The target is a bacterial methylmalonyl-CoA mutase, or possibly one domain of it.

Target sequence: MSLEGKRILIAKPGLDGHDVGAKVIALALRDAGADVIYTGLRKSPDYIARVAVDEDVDAVGLSMLSGSHNEIVSETLLQLKELDASDIKIFVGGTIPKDDHAGLIAAGVSGIYTSDMAITDVLKEIELELRNA

Starting minibinder, the first template: SDETINKVLKVLFSDDVTEESFDEAIDALVKEKGLKSEEEVIKYISKSFKELGNEKMTEEYLKILFDLRNSGQWEKLSDALDEKLNQ

Predicted starting complex, target first:
Amino acid sequence: MSLEGKRILIAKPGLDGHDVGAKVIALALRDAGADVIYTGLRKSPDYIARVAVDEDVDAVGLSMLSGSHNEIVSETLLQLKELDASDIKIFVGGTIPKDDHAGLIAAGVSGIYTSDMAITDVLKEIELELRNA
Amino acid sequence: SDETINKVLKVLFSDDVTEESFDEAIDALVKEKGLKSEEEVIKYISKSFKELGNEKMTEEYLKILFDLRNSGQWEKLSDALDEKLNQ
């Protein structure tokens, strides 16, 4: 598996302070060859979109708890569209209710990775999605 | 491939891994696989990442978890990962 030549932003928007998994994903993507930017905790969608565009990333990974996840994703997609950057792929991870998956995909999310997936499968699916870009 | 290792991977790589969930995951793996040492545990888990090219990162992460658990400094986990990300 190789992510050489890919640039990926990992972010934890909202109020979730649990960040170990997001940091480990960021490290794993970097070991796979990606240039990884980790923005830290509690960044707003407009900040995330600005960094994604300014850094010319291929993808943004949003690590979230349920609750505000639909609003955060919608706003991030809107901010990217406002910046003429809808080609940047959005991945969503964390505790995302299964009933919301279809709506998120329809809104433009490229992949949804929940806590019931092994990290090894998550990494494989991210590589596959970015390879086909 | 096997259900026990998949459960361990989900626990150890979650955002909210705790001393308690770490202990439970490690104990279950050790008991099922007959592992005899921390080194054997680290090697066994890290093999799941070999095809992905993440074996080294996984070994480093597991060493951090064990070091912090053994020293009673679990609260430093997030900061320890920040140090790795800033390299």

Every structure and effect on binding described here is a computer prediction, not a measurement.

## Trial 1

Q: How does the binder fare with p.Phe49Ala in helix 3 and p.Leu77Val in helix 5?

A: Predicted binding is weaker, and the template stays. Phe49 rests against target Ile119 and Thr120, and Leu77 against target Val20. The variant cannot be placed reliably. Shorter side chains probably cover these surfaces less well, though either replacement could be responsible.

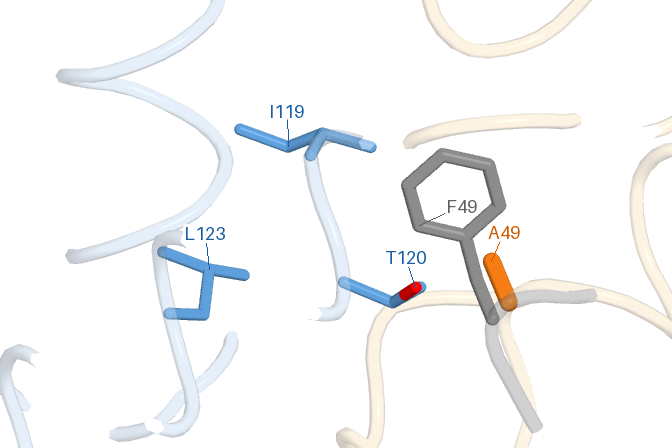
Binder p.Phe49Ala near target Ile119, Thr120 and Leu123, with the old side chain gray, the new one orange and target residues blue. Here and below, any dashes link polar atoms that lie close in one sampled model; the text follows the consensus of the predictions, so the two can differ.

## Trial 2

Q: What follows from p.Tyr61Trp in helix 4?

A: It is predicted to impair binding and is dropped. Tyr61 lies against target Val20 and Val24. Tryptophan is also aromatic but may be too bulky here, although no dependable model of the complex confirms this.

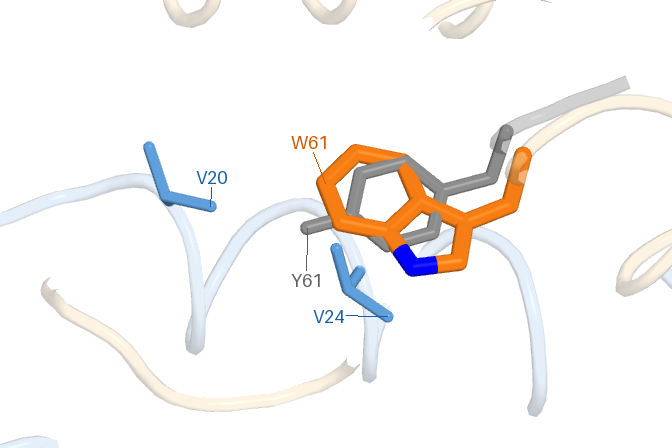
Binder p.Tyr61Trp beside target Val20 and Val24.

## Trial 3

Q: What does p.Asp82Tyr do in helix 5?

A: The result is a predicted loss, so Asp82 stays. Its carboxylate forms a salt bridge with target Lys23, which neutral tyrosine cannot do. That is a plausible cause, but the variant's position on the target is uncertain.

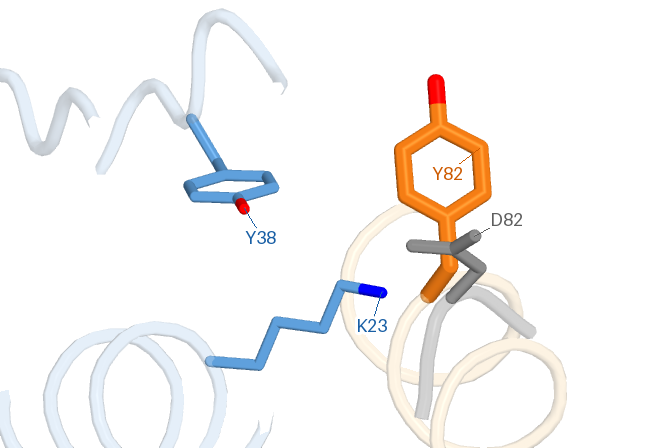
Binder p.Asp82Tyr with target Lys23 and Tyr38.

## Trial 4

Q: What happens with p.Leu52Ala in helix 3 and p.Asp82Phe?

A: Predicted binding is much weaker, and neither is kept. Leu52 nestles among target Met1, Thr120, Leu123 and Lys124. Alanine offers less surface there, while phenylalanine cannot pair with target Lys23 as Asp82 does. Both may matter, but no reliable arrangement emerges.

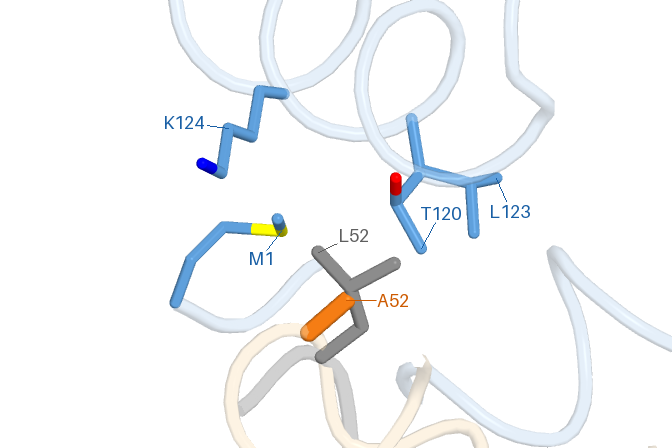
Binder p.Leu52Ala among target Met1, Thr120, Leu123 and Lys124.

## Trial 5

Q: How do p.Val30Met in helix 2 and p.Asn54Ala in helix 4 affect the design?

A: They are predicted to improve binding, and both enter the template. Position 30 has no consistent target contact before or after. Ala54 gives up asparagine's hydrogen bond to the backbone of target Ala28 but still touches that residue.

Elsewhere, binder Asn6 meets target Ala118, binder Leu9 meets target Thr120, and binder Lys56 gains a backbone hydrogen bond to target Asp31. The binder may settle more closely, though neither replacement can take sole credit.

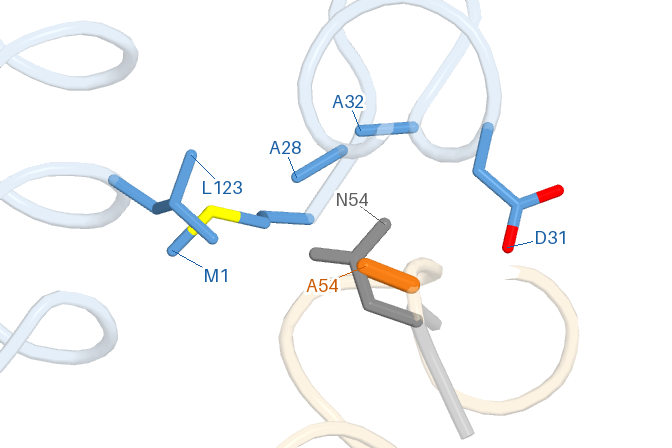
Binder p.Asn54Ala near target Ala28, Asp31, Ala32 and Leu123.

## Trial 6

Q: What is the effect of p.Leu9Gln in helix 1?

A: Predicted binding is reduced, so the template keeps Leu9, which lies against target Ala118 and Thr120. Glutamine instead touches target Ile119 and hydrogen-bonds to Thr120, while binder Tyr61 loses target Val20. In this template, the new bond apparently does not repay the lost packing.

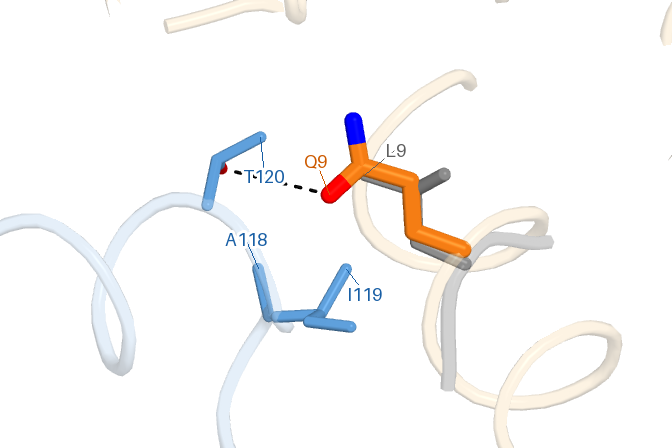
Binder p.Leu9Gln beside target Ala118, Ile119 and Thr120.

## Trial 7

Q: How does the design respond to p.Leu52Gln?

A: It is less likely to bind, by the model, and is set aside. Glutamine keeps leucine's target neighbours, but binder Leu9 loses target Ala118 and Thr120, and binder Tyr61 loses target Val20. A polar amide may sit poorly in this largely nonpolar site and shift the binder.

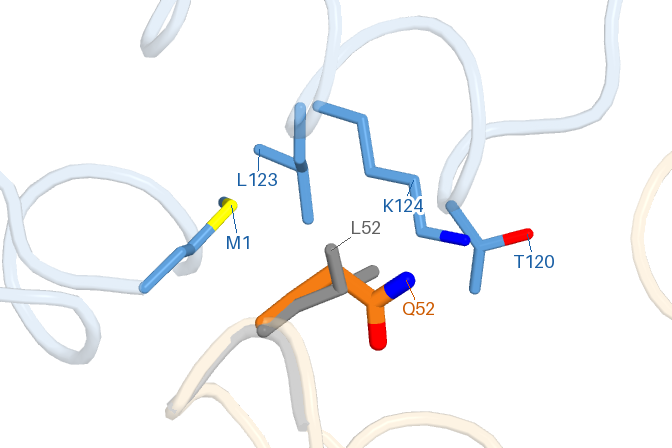
Binder p.Leu52Gln among target Met1, Thr120, Leu123 and Lys124.

## Trial 8

Q: What comes of p.Phe49Tyr together with p.Leu81Tyr in helix 5?

A: A large predicted loss follows, leaving the template unchanged. Phe49 contacts target Ile119, Thr120 and Leu123, and Leu81 contacts target Val20, Lys23 and Val24. Added hydroxyls and bulk may suit these mostly hydrophobic patches poorly, but the variant's placement is too uncertain to tell.

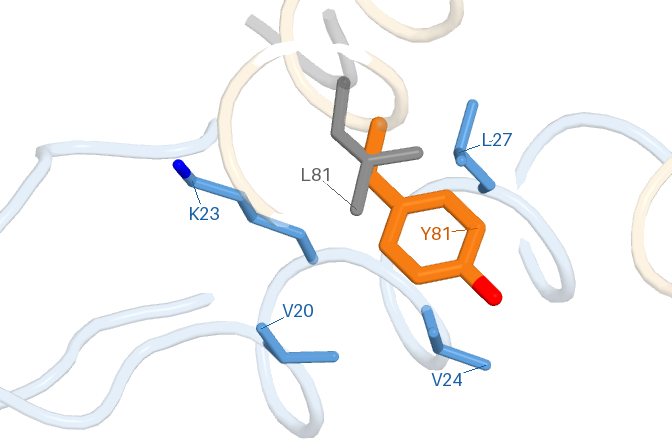
Binder p.Leu81Tyr with target Val20, Lys23, Val24 and Leu27.

## Trial 9

Q: What does p.Lys10Gly do in helix 1?

A: Predicted binding is weaker, and Lys10 stays. Lysine reaches along target Asp116 and Met117 and hydrogen-bonds to the Asp116 backbone. Glycine only grazes target Ser115, and binder Leu9 also loses its packing. Lysine's reach probably matters, and glycine may loosen the helix too.

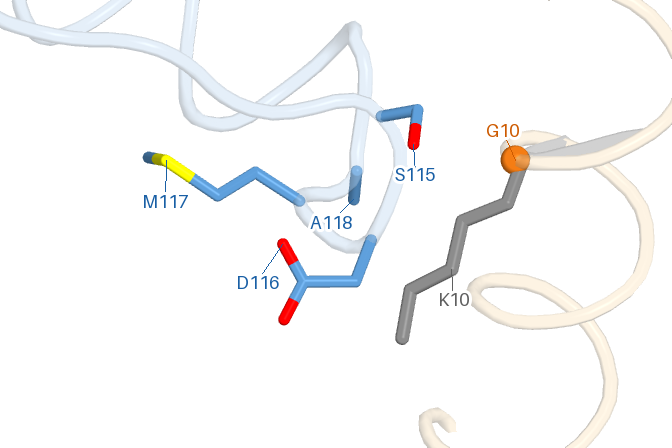
Binder p.Lys10Gly near target Ser115, Asp116, Met117 and Ala118.

## Trial 10

Q: How does p.Leu52Phe fare?

A: It is predicted to impair binding and is not retained. Phenylalanine touches target Met1, Thr120, Leu123 and Lys124 just as leucine does, so the contacts do not explain the result. The rigid ring may fit less comfortably.

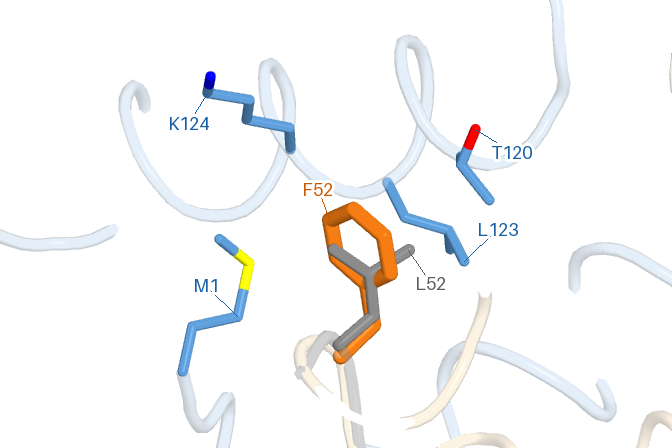
Binder p.Leu52Phe among target Met1, Thr120, Leu123 and Lys124.

## Trial 11

Q: What happens when p.Asp15Tyr, in the loop after helix 1, accompanies p.Leu52Ala?

A: Predicted binding is greatly reduced, and both are discarded. Asp15 forms a salt bridge with target Lys12 and hydrogen-bonds to the backbone of target Gly21 and Ala22. Tyrosine trades these for contacts with target Gly94 and Ser115.

Ala52 retains only target Thr120, and binder Leu9 and Phe49 lose packing. A new backbone hydrogen bond from binder Gly53 to target Ala32 apparently cannot compensate.

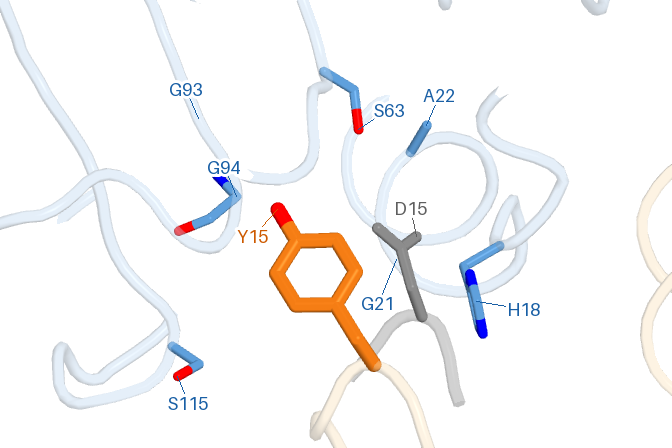
Binder p.Asp15Tyr near target Gly21, Ala22, Gly94 and Ser115.

## Trial 12

Q: What is the result of p.Leu52Val?

A: This is a predicted gain, and Val52 joins the template. Valine keeps leucine's target neighbours. Binder Glu51 gains a salt bridge with target Lys124, and binder Gly53 a backbone hydrogen bond with target Ala32, although binder Leu9, Tyr61 and Gln87 lose contacts.

Valine may be compact enough to let this region approach while still filling the site, which alanine does not.

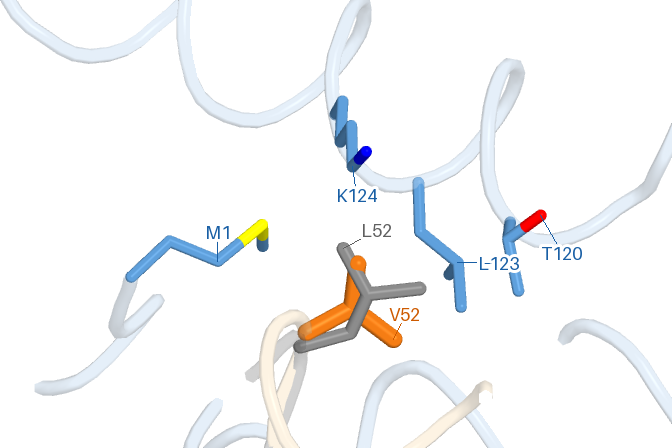
Binder p.Leu52Val among target Met1, Thr120, Leu123 and Lys124.

## Trial 13

Q: How does this template respond to p.Leu9Gln with p.Thr58Ala in helix 4?

A: Predicted binding is much stronger, and both are carried forward. Leu9 now only brushes target Thr120. Gln9 lies along target Ala118, Ile119 and Thr120, hydrogen-bonding to the backbone of the latter two and to the Thr120 side chain. Position 58 stays without consistent target contact. Binder Asp15 gains contacts with target Val20 and Gly21, while binder Met57 and Leu81 lose target Val24.

Glutamine alone gave a predicted loss in trial 6. The difference could come from Val52, Ala58 or both, perhaps by repositioning the amide.

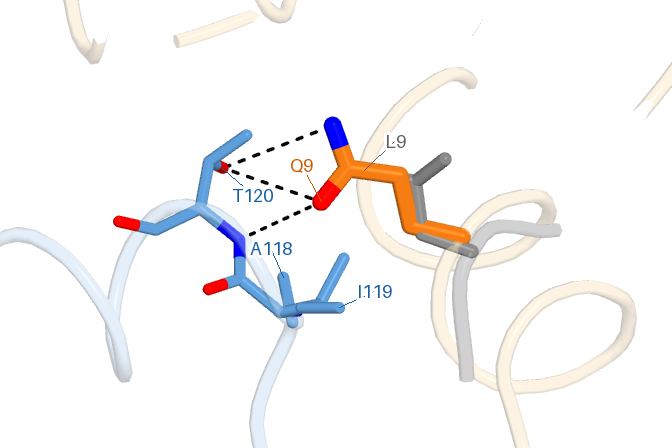
Binder p.Leu9Gln beside target Ala118, Ile119 and Thr120.

## Trial 14

Q: What do p.Lys10His and p.Ala54Tyr do together?

A: The design is far less likely to bind, by the model, so the template stands. Histidine only skims target Ser115 and Asp116, losing lysine's hydrogen bond. Where Ala54 makes light contact, tyrosine presses against target Ala28, Ala32 and Leu123 and hydrogen-bonds to target Glu127.

Binder Asn6 and Gln9 also lose packing around target Ala118. Either the shorter histidine or the bulky tyrosine could be unseating helix 1.

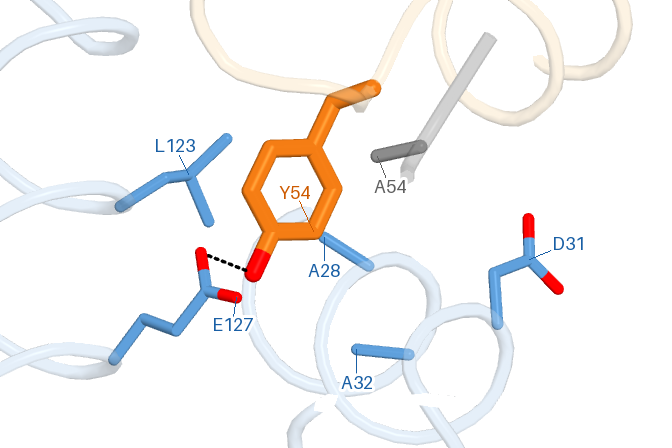
Binder p.Ala54Tyr near target Ala28, Ala32, Leu123 and Glu127.

## Trial 15

Q: What follows from p.Glu51Phe in helix 3 and p.Gly53Trp in the adjoining loop?

A: They bring a large predicted loss and are dropped. Phe51 touches target Thr120 but lacks glutamate's salt bridge with target Lys124 and its backbone hydrogen bond with target Met1. Trp53 contacts target Met1, Ala32, Thr120 and Leu123 but loses glycine's backbone bond to Ala32.

Binder Asn6 and Gln9 again lose packing, suggesting that the rings prop the proteins apart.

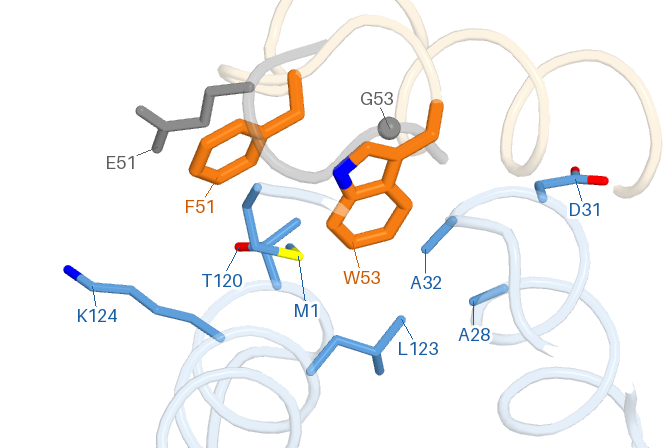
Binder p.Gly53Trp and p.Glu51Phe with target Met1, Ala32, Thr120, Leu123 and Lys124.

## Trial 16

Q: What is the effect of p.Asp15Glu with p.Met57Glu in helix 4?

A: Predicted binding is far weaker, and neither is adopted. Glu15 remains near the like-charged target Asp16 but loses aspartate's hydrogen bonds to the backbone of target Val20 and Gly21, so length seems to matter.

Glu57 loses methionine's contact with target Ala28 and puts a negative charge beside target Leu27 and Asp31, probably a poor match for both. Binder Gly53 also loses its bond to target Ala32.

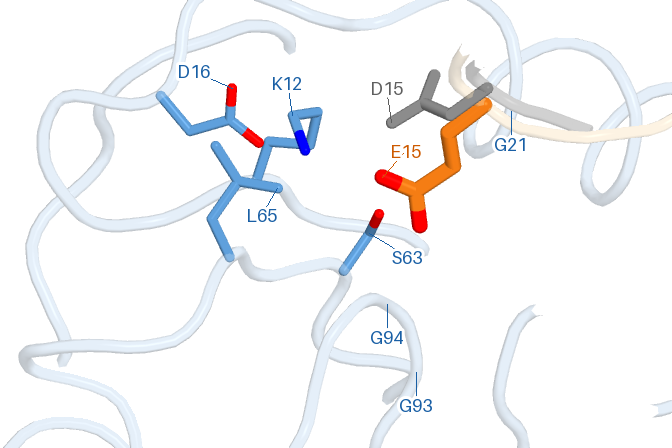
Binder p.Asp15Glu near target Lys12, Asp16 and Gly21.

## What the predictions favor

The best design comes from trial 13 and carries p.Leu9Gln, p.Val30Met, p.Leu52Val, p.Asn54Ala and p.Thr58Ala. Its interface is modelled with confidence, and its predicted binding is much stronger than that of the starting design.

Final sequence: SDETINKVQKVLFSDDVTEESFDEAIDALMKEKGLKSEEEVIKYISKSFKEVGAEKMAEEYLKILFDLRNSGQWEKLSDALDEKLNQ

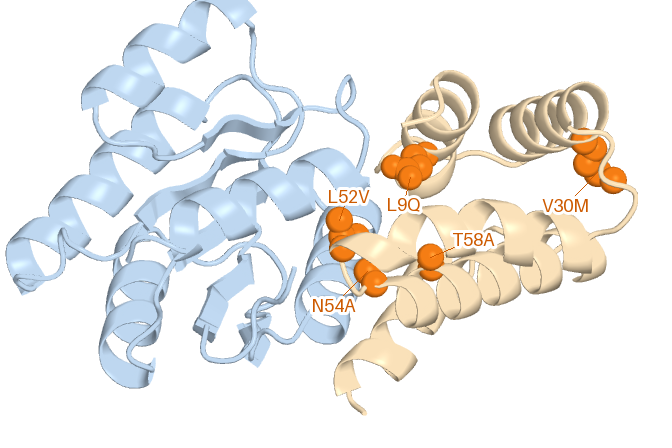
The final complex, with the target pale blue, the binder pale orange and side chains that differ from the start as orange spheres.

The predictions favor nonpolar cover for target Val20, Val24, Leu27, Ile119 and Leu123, supplied by binder Phe13, Phe49, Val52, Met57, Tyr61, Leu77, Leu81 and Leu85. Size matters: valine is the best residue tried at position 52, and tyrosine outperforms tryptophan at 61.

Around this surface, they favor well-placed polar groups. Binder Asp82 and Glu51 pair with target Lys23 and Lys124. Long Lys10 and short Asp15 reach the target's backbone, as does Gln9, which is favored only alongside Val52 and Ala58.

Binder positions 53 and 54 appear best kept small. The predictions discourage swapping salt-bridging acids for aromatic rings, shortening Lys10 and placing an acid at 57, though much of this evidence comes from paired replacements whose separate effects are unknown.